# Substitutions in a minibinder against the 2-O-methyltransferase NoeI

The target is the 2-O-methyltransferase NoeI from Alphaproteobacteria.

Target sequence: MNADTMLHPKKKHRLQIAEKGGPMGAVARLSKYSERRGAVLDVGVNRGTMALHLCRLFCDMPIHLIEPIPAQCDYVRERFARFPTVEVHQMALSHETGQSDFHLADHVGSSSLFTNTGDEAAQHSGHSTAETITVETNRLDDWCAANAVDHIACMKLDTQGSEFNILTGAQDLLSRDAIDIIMLEWFAIPHYDGVPLLDEILTLMRGHGYLLYDIFPSRRLKNGQLRFGDAVFISETFRKTRLPAAQGT

Starting binder sequence: MTEEEKVEEELKKLFKEYDSLIELRHIVYEELSDSGDKELFKKAMKIVNEALDEVNDKMFKLVRDND

Predicted complex (target, then binder):
Amino acid sequence: MNADTMLHPKKKHRLQIAEKGGPMGAVARLSKYSERRGAVLDVGVNRGTMALHLCRLFCDMPIHLIEPIPAQCDYVRERFARFPTVEVHQMALSHETGQSDFHLADHVGSSSLFTNTGDEAAQHSGHSTAETITVETNRLDDWCAANAVDHIACMKLDTQGSEFNILTGAQDLLSRDAIDIIMLEWFAIPHYDGVPLLDEILTLMRGHGYLLYDIFPSRRLKNGQLRFGDAVFISETFRKTRLPAAQGT
Amino acid sequence: MTEEEKVEEELKKLFKEYDSLIELRHIVYEELSDSGDKELFKKAMKIVNEALDEVNDKMFKLVRDND
Repeated sequence: MNADTMLHPKKKHRLQIAEKGGPMGAVARLSKYSERRGAVLDVGVNRGTMALHLCRLFCDMPIHLIEPIPAQCDYVRERFARFPTVEVHQMALSHETGQSDFHLADHVGSSSLFTNTGDEAAQHSGHSTAETITVETNRLDDWCAANAVDHIACMKLDTQGSEFNILTGAQDLLSRDAIDIIMLEWFAIPHYDGVPLLDEILTLMRGHGYLLYDIFPSRRLKNGQLRFGDAVFISETFRKTRLPAAQGT
Repeated sequence: MTEEEKVEEELKKLFKEYDSLIELRHIVYEELSDSGDKELFKKAMKIVNEALDEVNDKMFKLVRDND
């Protein structure tokens, strides 16, 4: 099967998304080489804009949207109602399967941010907890086994600091190169208490043979210091078997 | 211009508008969240969030209706 057969109506979508650049642009470029096996995951769905890009890039695949906040789940279920391959799961991913406290943004001085749970800025505020809810948590390995997902073509992680713990809960998947493309958010300075930084994520991923495809700084402090951004990783198997060989320097 | 080309041009415009509104919201948060004028902050965030919702809704309708 060649990529053009699977992507003819999607080729225009891929080119449009690739043209905008950034981490989703990189995912769009990589999607050309996907064998389109398994599922696509969007973890931390927000307003669904990145999930919409994933739907356009992988429209023929099962797409799982993972969101712990009930009101946000309702919001994205409505928006994706006409996409028959999209399923919304009310849960968090983490290093443990069970239940956990989930801390919503502080209400003081930012009540409009709290009522808009899909707000990307509110997710990054880092001030104080306005409310705590109990959410179901799953290790990614456990959830995939329970749902017969043995391969992930693309996974997006944008979970306000849970990225390292989610990856820790994906030990089996990562060690088998079962996730081809991973797009994740990283922090260069502490935003949340106890959240691992970029160097710790790089070390964890390299331990599984996942190398950076590219890295995308996003925000800086007013003094110019790097705050956070995104990165795209690819599995060694995907790199060796699907991407064109590197040519000279 | 074909109908397909019109749709792609409109999507490009909407995605650019969305990205600009996200940047605007970041600025509102950084400048006003600690300003002491809680009502101005709430009002500004409401306006930006409503604009984001409108753009996002247009993007979903456009993709849904032409895909």

All structures and binding outcomes described here are computational predictions, and none has been measured.

## Polar contacts of the first helix and the patch around target Phe80

Round 1 puts aspartate in place of binder His26, and the variant is predicted to bind worse than the starting design. The histidine, on the first helix, lies against target Arg219. Aspartate might seem a natural partner for arginine, but the variant cannot be placed reliably, suggesting that the ring's packing matters more than an opposite charge.

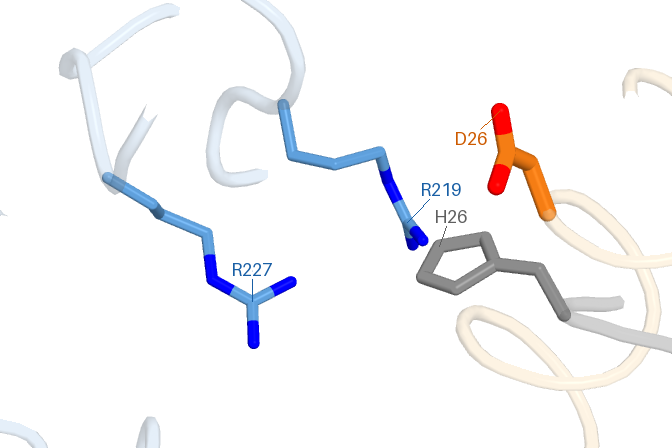
Aspartate (orange) in place of binder His26 (gray), with target Arg219 and Arg227 (blue). Throughout, dashed lines are the polar contacts of just the one model drawn; a bond that most other predictions lack is treated as absent in the text.

In round 2, leucine in place of binder Phe60 is computed to be unfavorable. From the second helix, the phenylalanine rests on target Gly48, Leu52, Arg79 and Phe80. Leucine gives no dependable pose, perhaps because it is hydrophobic but lacks the broad, flat face that covers this patch.

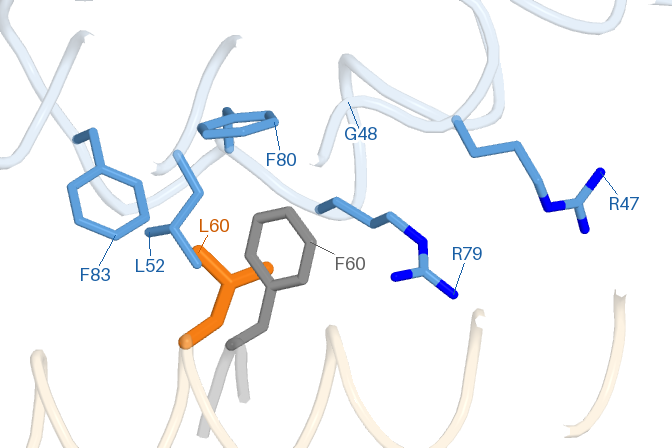
Leucine in place of binder Phe60, beside target Gly48, Leu52, Arg79 and Phe80.

Round 3 combines valine in place of binder Arg25, tyrosine in place of Asn49, glutamate in place of Phe60 and glutamate in place of Asp65, and ranks worse. Arg25 sits near the like charge of target Arg47, Asn49 hydrogen-bonds to that arginine, and Asp65 has no stable partner. The new arrangement is uncertain. Losing the ring or the hydrogen bond may outweigh any relief of repulsion.

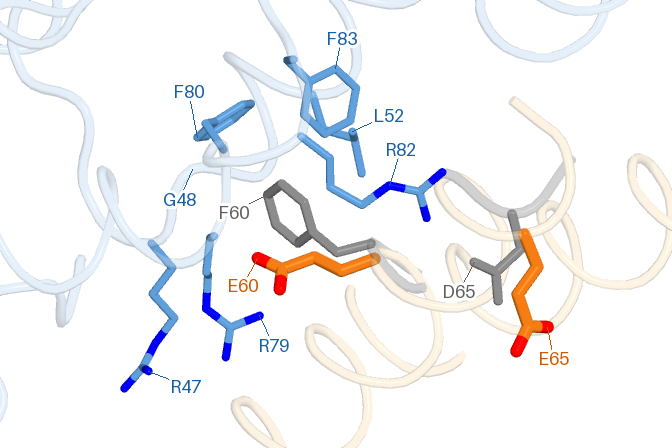
Glutamates in place of binder Phe60 and Asp65, overlaid on the earlier pose near target Leu52, Phe80 and Arg82.

Glutamine in place of binder Lys12, in round 4, is expected to enhance affinity. The lysine's salt bridge to target Glu19 gives way to hydrogen bonding and packing with target Gln16, plausibly a good match between neutral amides. Elsewhere, binder Tyr29 gains contact with target His124, and binder Met45 with target His107. This variant becomes the best design so far.

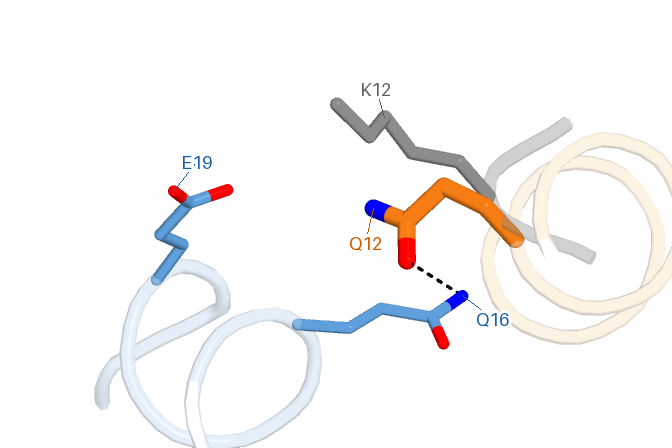
Glutamine in place of binder Lys12, with target Gln16 and Glu19.

## Aromatic packing and hydrogen bonds along both helices

Round 5 introduces tyrosine in place of binder Glu8, leucine in place of Phe15, valine in place of Leu52 and tyrosine in place of Arg64. It ranks far worse than the best design so far. Beforehand, Glu8 bonds with target His13 and Arg56, and Phe15 covers target Thr49, Leu52 and His53. Binder Leu52 and Arg64 lean on target Arg47 and Arg82, respectively. With no trustworthy model of the variant, the loss cannot be assigned to any one substitution.

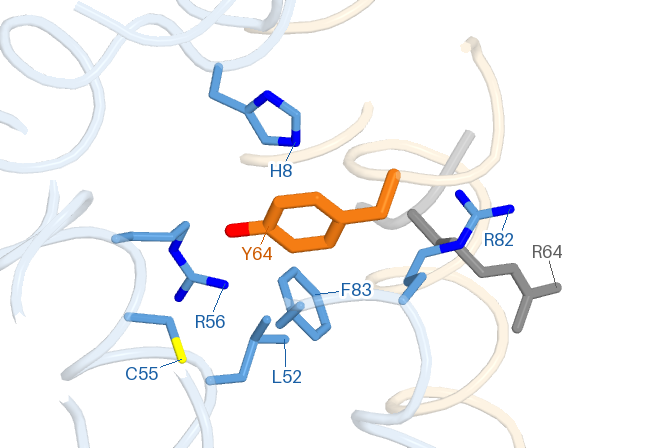
Tyrosine in place of binder Arg64, with target Arg56, Arg82 and Phe83.

With isoleucine in place of binder Phe60, the round 6 variant is expected to be a much weaker binder. No convincing arrangement replaces the ring's packing around target Leu52 and Phe80. As with leucine, a branched aliphatic side chain seems a poor stand-in for the aromatic surface.

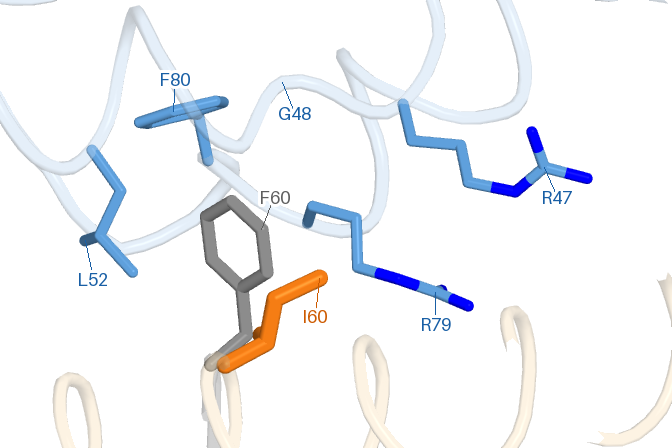
Isoleucine in place of binder Phe60, overlaid on the earlier pose beside target Leu52, Arg79 and Phe80.

Round 7 brings asparagine in place of binder Tyr29, methionine in place of Asp53, glutamate in place of Asn56 and tryptophan in place of Asp57, and is computed to be strongly unfavorable. Tyr29 hydrogen-bonds to the backbone of target Gln123, Asn56 bonds with target Arg47, Thr49 and Tyr75, and the aspartates pair with target Arg47 and Arg79, respectively. The variant's contacts are unresolved, but disturbing so much of this polar network is a likely cause.

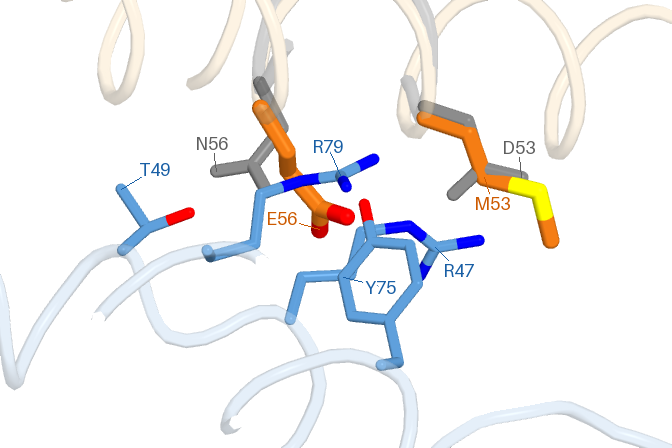
Glutamate in place of binder Asn56 and methionine in place of Asp53, overlaid on the earlier pose near target Arg47, Thr49 and Tyr75.

Round 8 has glutamate in place of binder Leu11, tryptophan in place of His26, tyrosine in place of Phe60 and methionine in place of Val63, and is predicted to bind far worse. Leu11 only grazes target Gln16 and Arg56, whereas His26 hydrogen-bonds to target Arg219, and Val63, beside Phe60, meets target Leu52 and Phe83. Larger side chains may crowd these sites, although no reliable structure shows which is responsible.

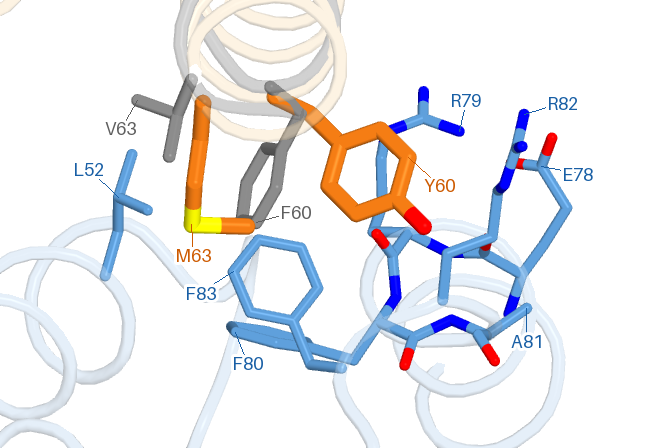
Tyrosine in place of binder Phe60 and methionine in place of Val63, overlaid on the earlier pose near target Leu52, Phe80 and Phe83.

In round 9, tyrosine in place of binder Asn56 is expected to reduce affinity sharply. The compact amide nestles against target Arg47 and hydrogen-bonds to its backbone, as well as to target Thr49 and Tyr75. The variant finds no settled position, probably because a bulky ring cannot reproduce that geometry.

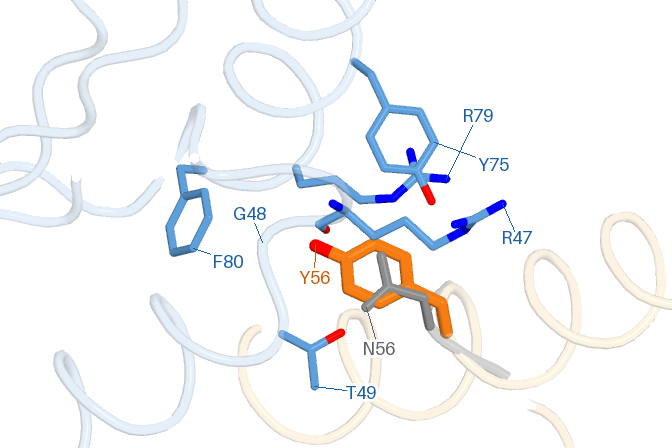
Tyrosine in place of binder Asn56, overlaid on the earlier pose among target Arg47, Thr49 and Tyr75.

Arginine in place of binder Tyr29 ranks far worse in round 10. Besides its bond to the target backbone, the tyrosine lies against target His124 and Gly126. Where arginine would sit is unclear, but a flexible, charged chain may fit this surface less well than a rigid ring. The round 4 variant remains the best design so far.

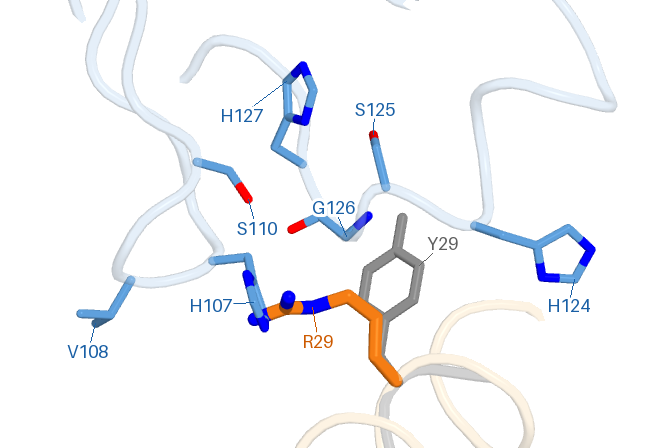
Arginine in place of binder Tyr29, overlaid on the earlier pose near target His124, Ser125 and Gly126.

## The binder's C-terminus

Round 11 puts methionine in place of binder Asp67, and the variant is predicted to bind far better. The terminal aspartate has no lasting contact, whereas methionine reaches target Leu7, Arg82 and Phe83, apparently extending the hydrophobic interface. Binder Glu30 and Asp34 also gain a backbone hydrogen bond and a salt bridge, respectively, with target Lys222. Binder Arg64 pairs with target Glu78 and no longer has its charge close to that of target Arg82. The methionine is carried forward with Gln12.

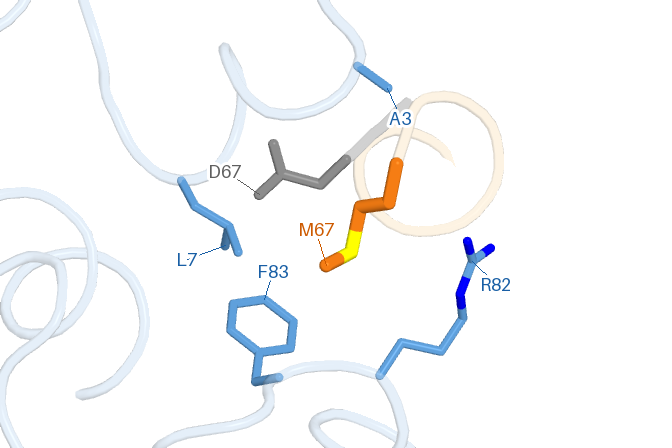
Methionine in place of binder Asp67, with the old binder overlaid on the new pose near target Leu7, Arg82 and Phe83.

## Salt bridges and the adjoining nonpolar surface

In round 12, arginine in place of binder Asp19 is computed to be highly unfavorable. The aspartate, on the first helix, forms a salt bridge with target Lys20. Reversing its charge presumably turns attraction into repulsion, and no credible complex emerges.

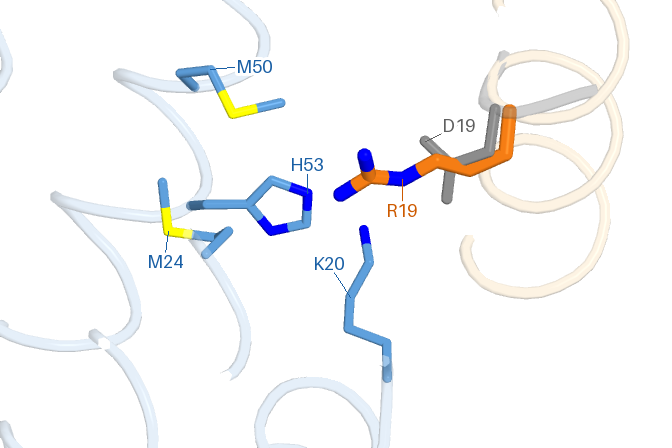
Arginine in place of binder Asp19, overlaid on the earlier pose near target Lys20, Met24 and His53.

Glutamate in place of binder Asp53, in round 13, is expected to reduce affinity greatly. Aspartate pairs with target Arg47, and glutamate keeps the charge, yet the variant has no well-defined pose. The extra methylene may upset the spacing, though the contacts alone do not explain so large a loss.

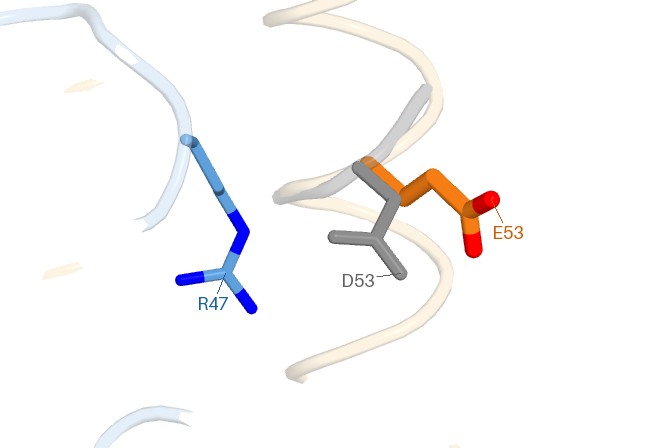
Glutamate in place of binder Asp53, overlaid on the earlier pose beside target Arg47.

Round 14, with glutamine in place of binder Phe60, ranks far worse. The variant cannot be positioned with confidence. A polar amide would offer little to target Leu52 and Phe80, consistent with a preference for the phenyl ring.

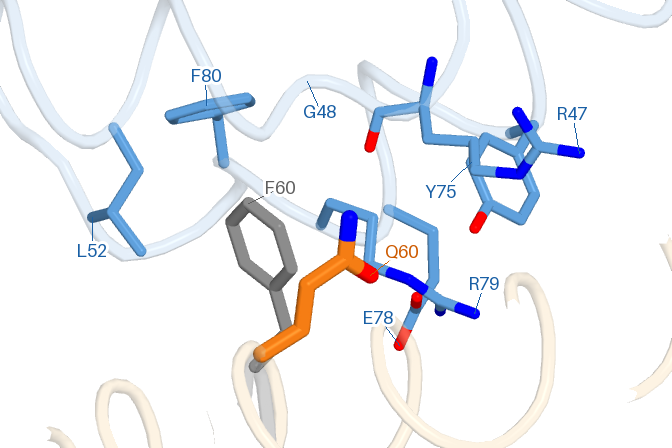
Glutamine in place of binder Phe60, overlaid on the earlier pose near target Leu52, Arg79 and Phe80.

Round 15 combines aspartate in place of binder Glu5, aspartate in place of Ile27, asparagine in place of Asp34 and alanine in place of Arg64. The result is expected to be a stronger binder than the round 11 design. Asp5 gains a salt bridge to target Lys12, position 27 still has no steady contact, and Asn34 gives up the bridge to target Lys222. Ala64 loses the pairing with target Glu78 but removes a positive charge near target Arg79, keeps its packing and backbone hydrogen bond with target Arg82, and now touches target Phe83.

Elsewhere, binder Asp53 gains a hydrogen bond to target Tyr75, and binder Asp65 a salt bridge to target Arg82. Binder His26 loses its hydrogen bond to target Arg219, and binder Phe15 and Asn56 lose some packing. A better charge match to this basic surface may explain the net gain, but no substitution is tested alone. All four are carried forward.

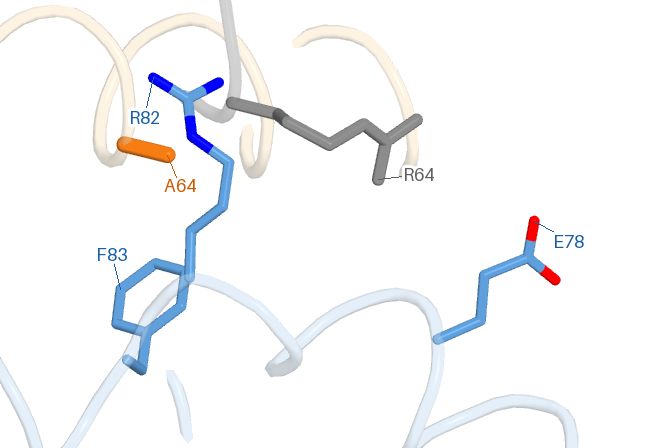
Alanine in place of binder Arg64, with target Glu78, Arg82 and Phe83.

In round 16, methionine in place of binder Leu52 leaves predicted binding about the same. Either side chain rests against target Arg47, suggesting that they supply similar nonpolar surface. Leucine is retained.

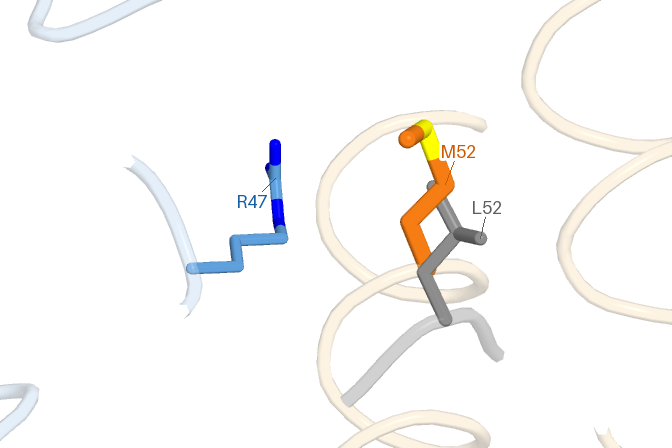
Methionine in place of binder Leu52, beside target Arg47.

Round 17 introduces asparagine in place of binder Asp5, alanine in place of Phe15, leucine in place of Asn34 and arginine in place of Phe60, and is predicted to bind much worse. Asn34 has no stable partner, but the other substitutions remove the charge paired with target Lys12, the ring on target His13 and His53, and the ring beside target Arg79 and Phe80. Any of these could contribute, and the variant's placement is too uncertain to distinguish them.

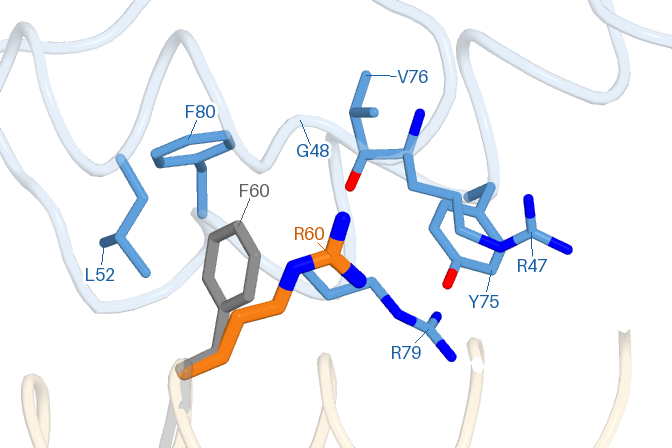
Arginine in place of binder Phe60, overlaid on the earlier pose near target Leu52, Arg79 and Phe80.

## The interface as a whole

The best design overall comes from round 15 and differs from the start by Asp5, Gln12, Asp27, Asn34, Ala64 and Met67. It is predicted to bind far better than the starting design, with a confidently modelled interface.

Final binder sequence: MTEEDKVEEELQKLFKEYDSLIELRHDVYEELSNSGDKELFKKAMKIVNEALDEVNDKMFKLVADNM

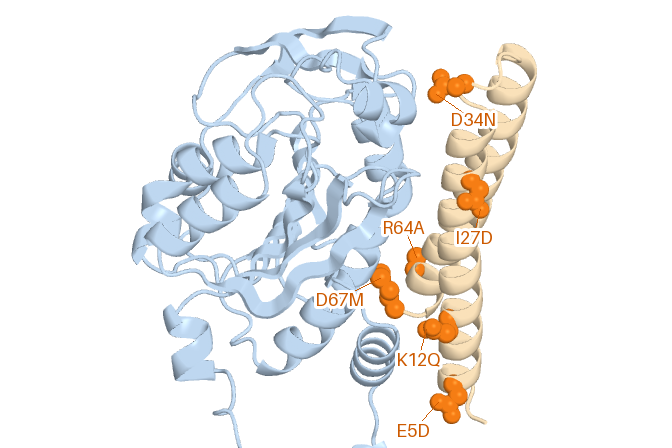
The final complex, with the target in pale blue, the binder in pale orange and the side chains that differ from the start as orange spheres.

The predictions favor a binder that covers the target's Leu52, Phe80 and Phe83 patch with phenylalanine at position 60, supported by Val63 and extended by methionine at 67. Beside it, they favor short polar side chains, Asp53 and Asn56, against target Arg47, Thr49 and Tyr75. On the binder's first helix, the rings of His26 and Tyr29 are preferred to the replacements tried, as perhaps is Phe15, which changes only alongside other residues. Glutamine is preferred to lysine at 12, although its contact with target Gln16 does not persist in the final model.

Around these positions, the favored design sets binder Asp5, Glu8, Asp19, Glu23, Asp57 and Asp65 against the target's lysines and arginines, while binder position 52 accepts leucine or methionine. The predictions argue against aliphatic or polar replacements at 60, a bulky ring at 56, arginine at 19 or 29, aspartate at 26, and even the modest lengthening of Asp53 to glutamate.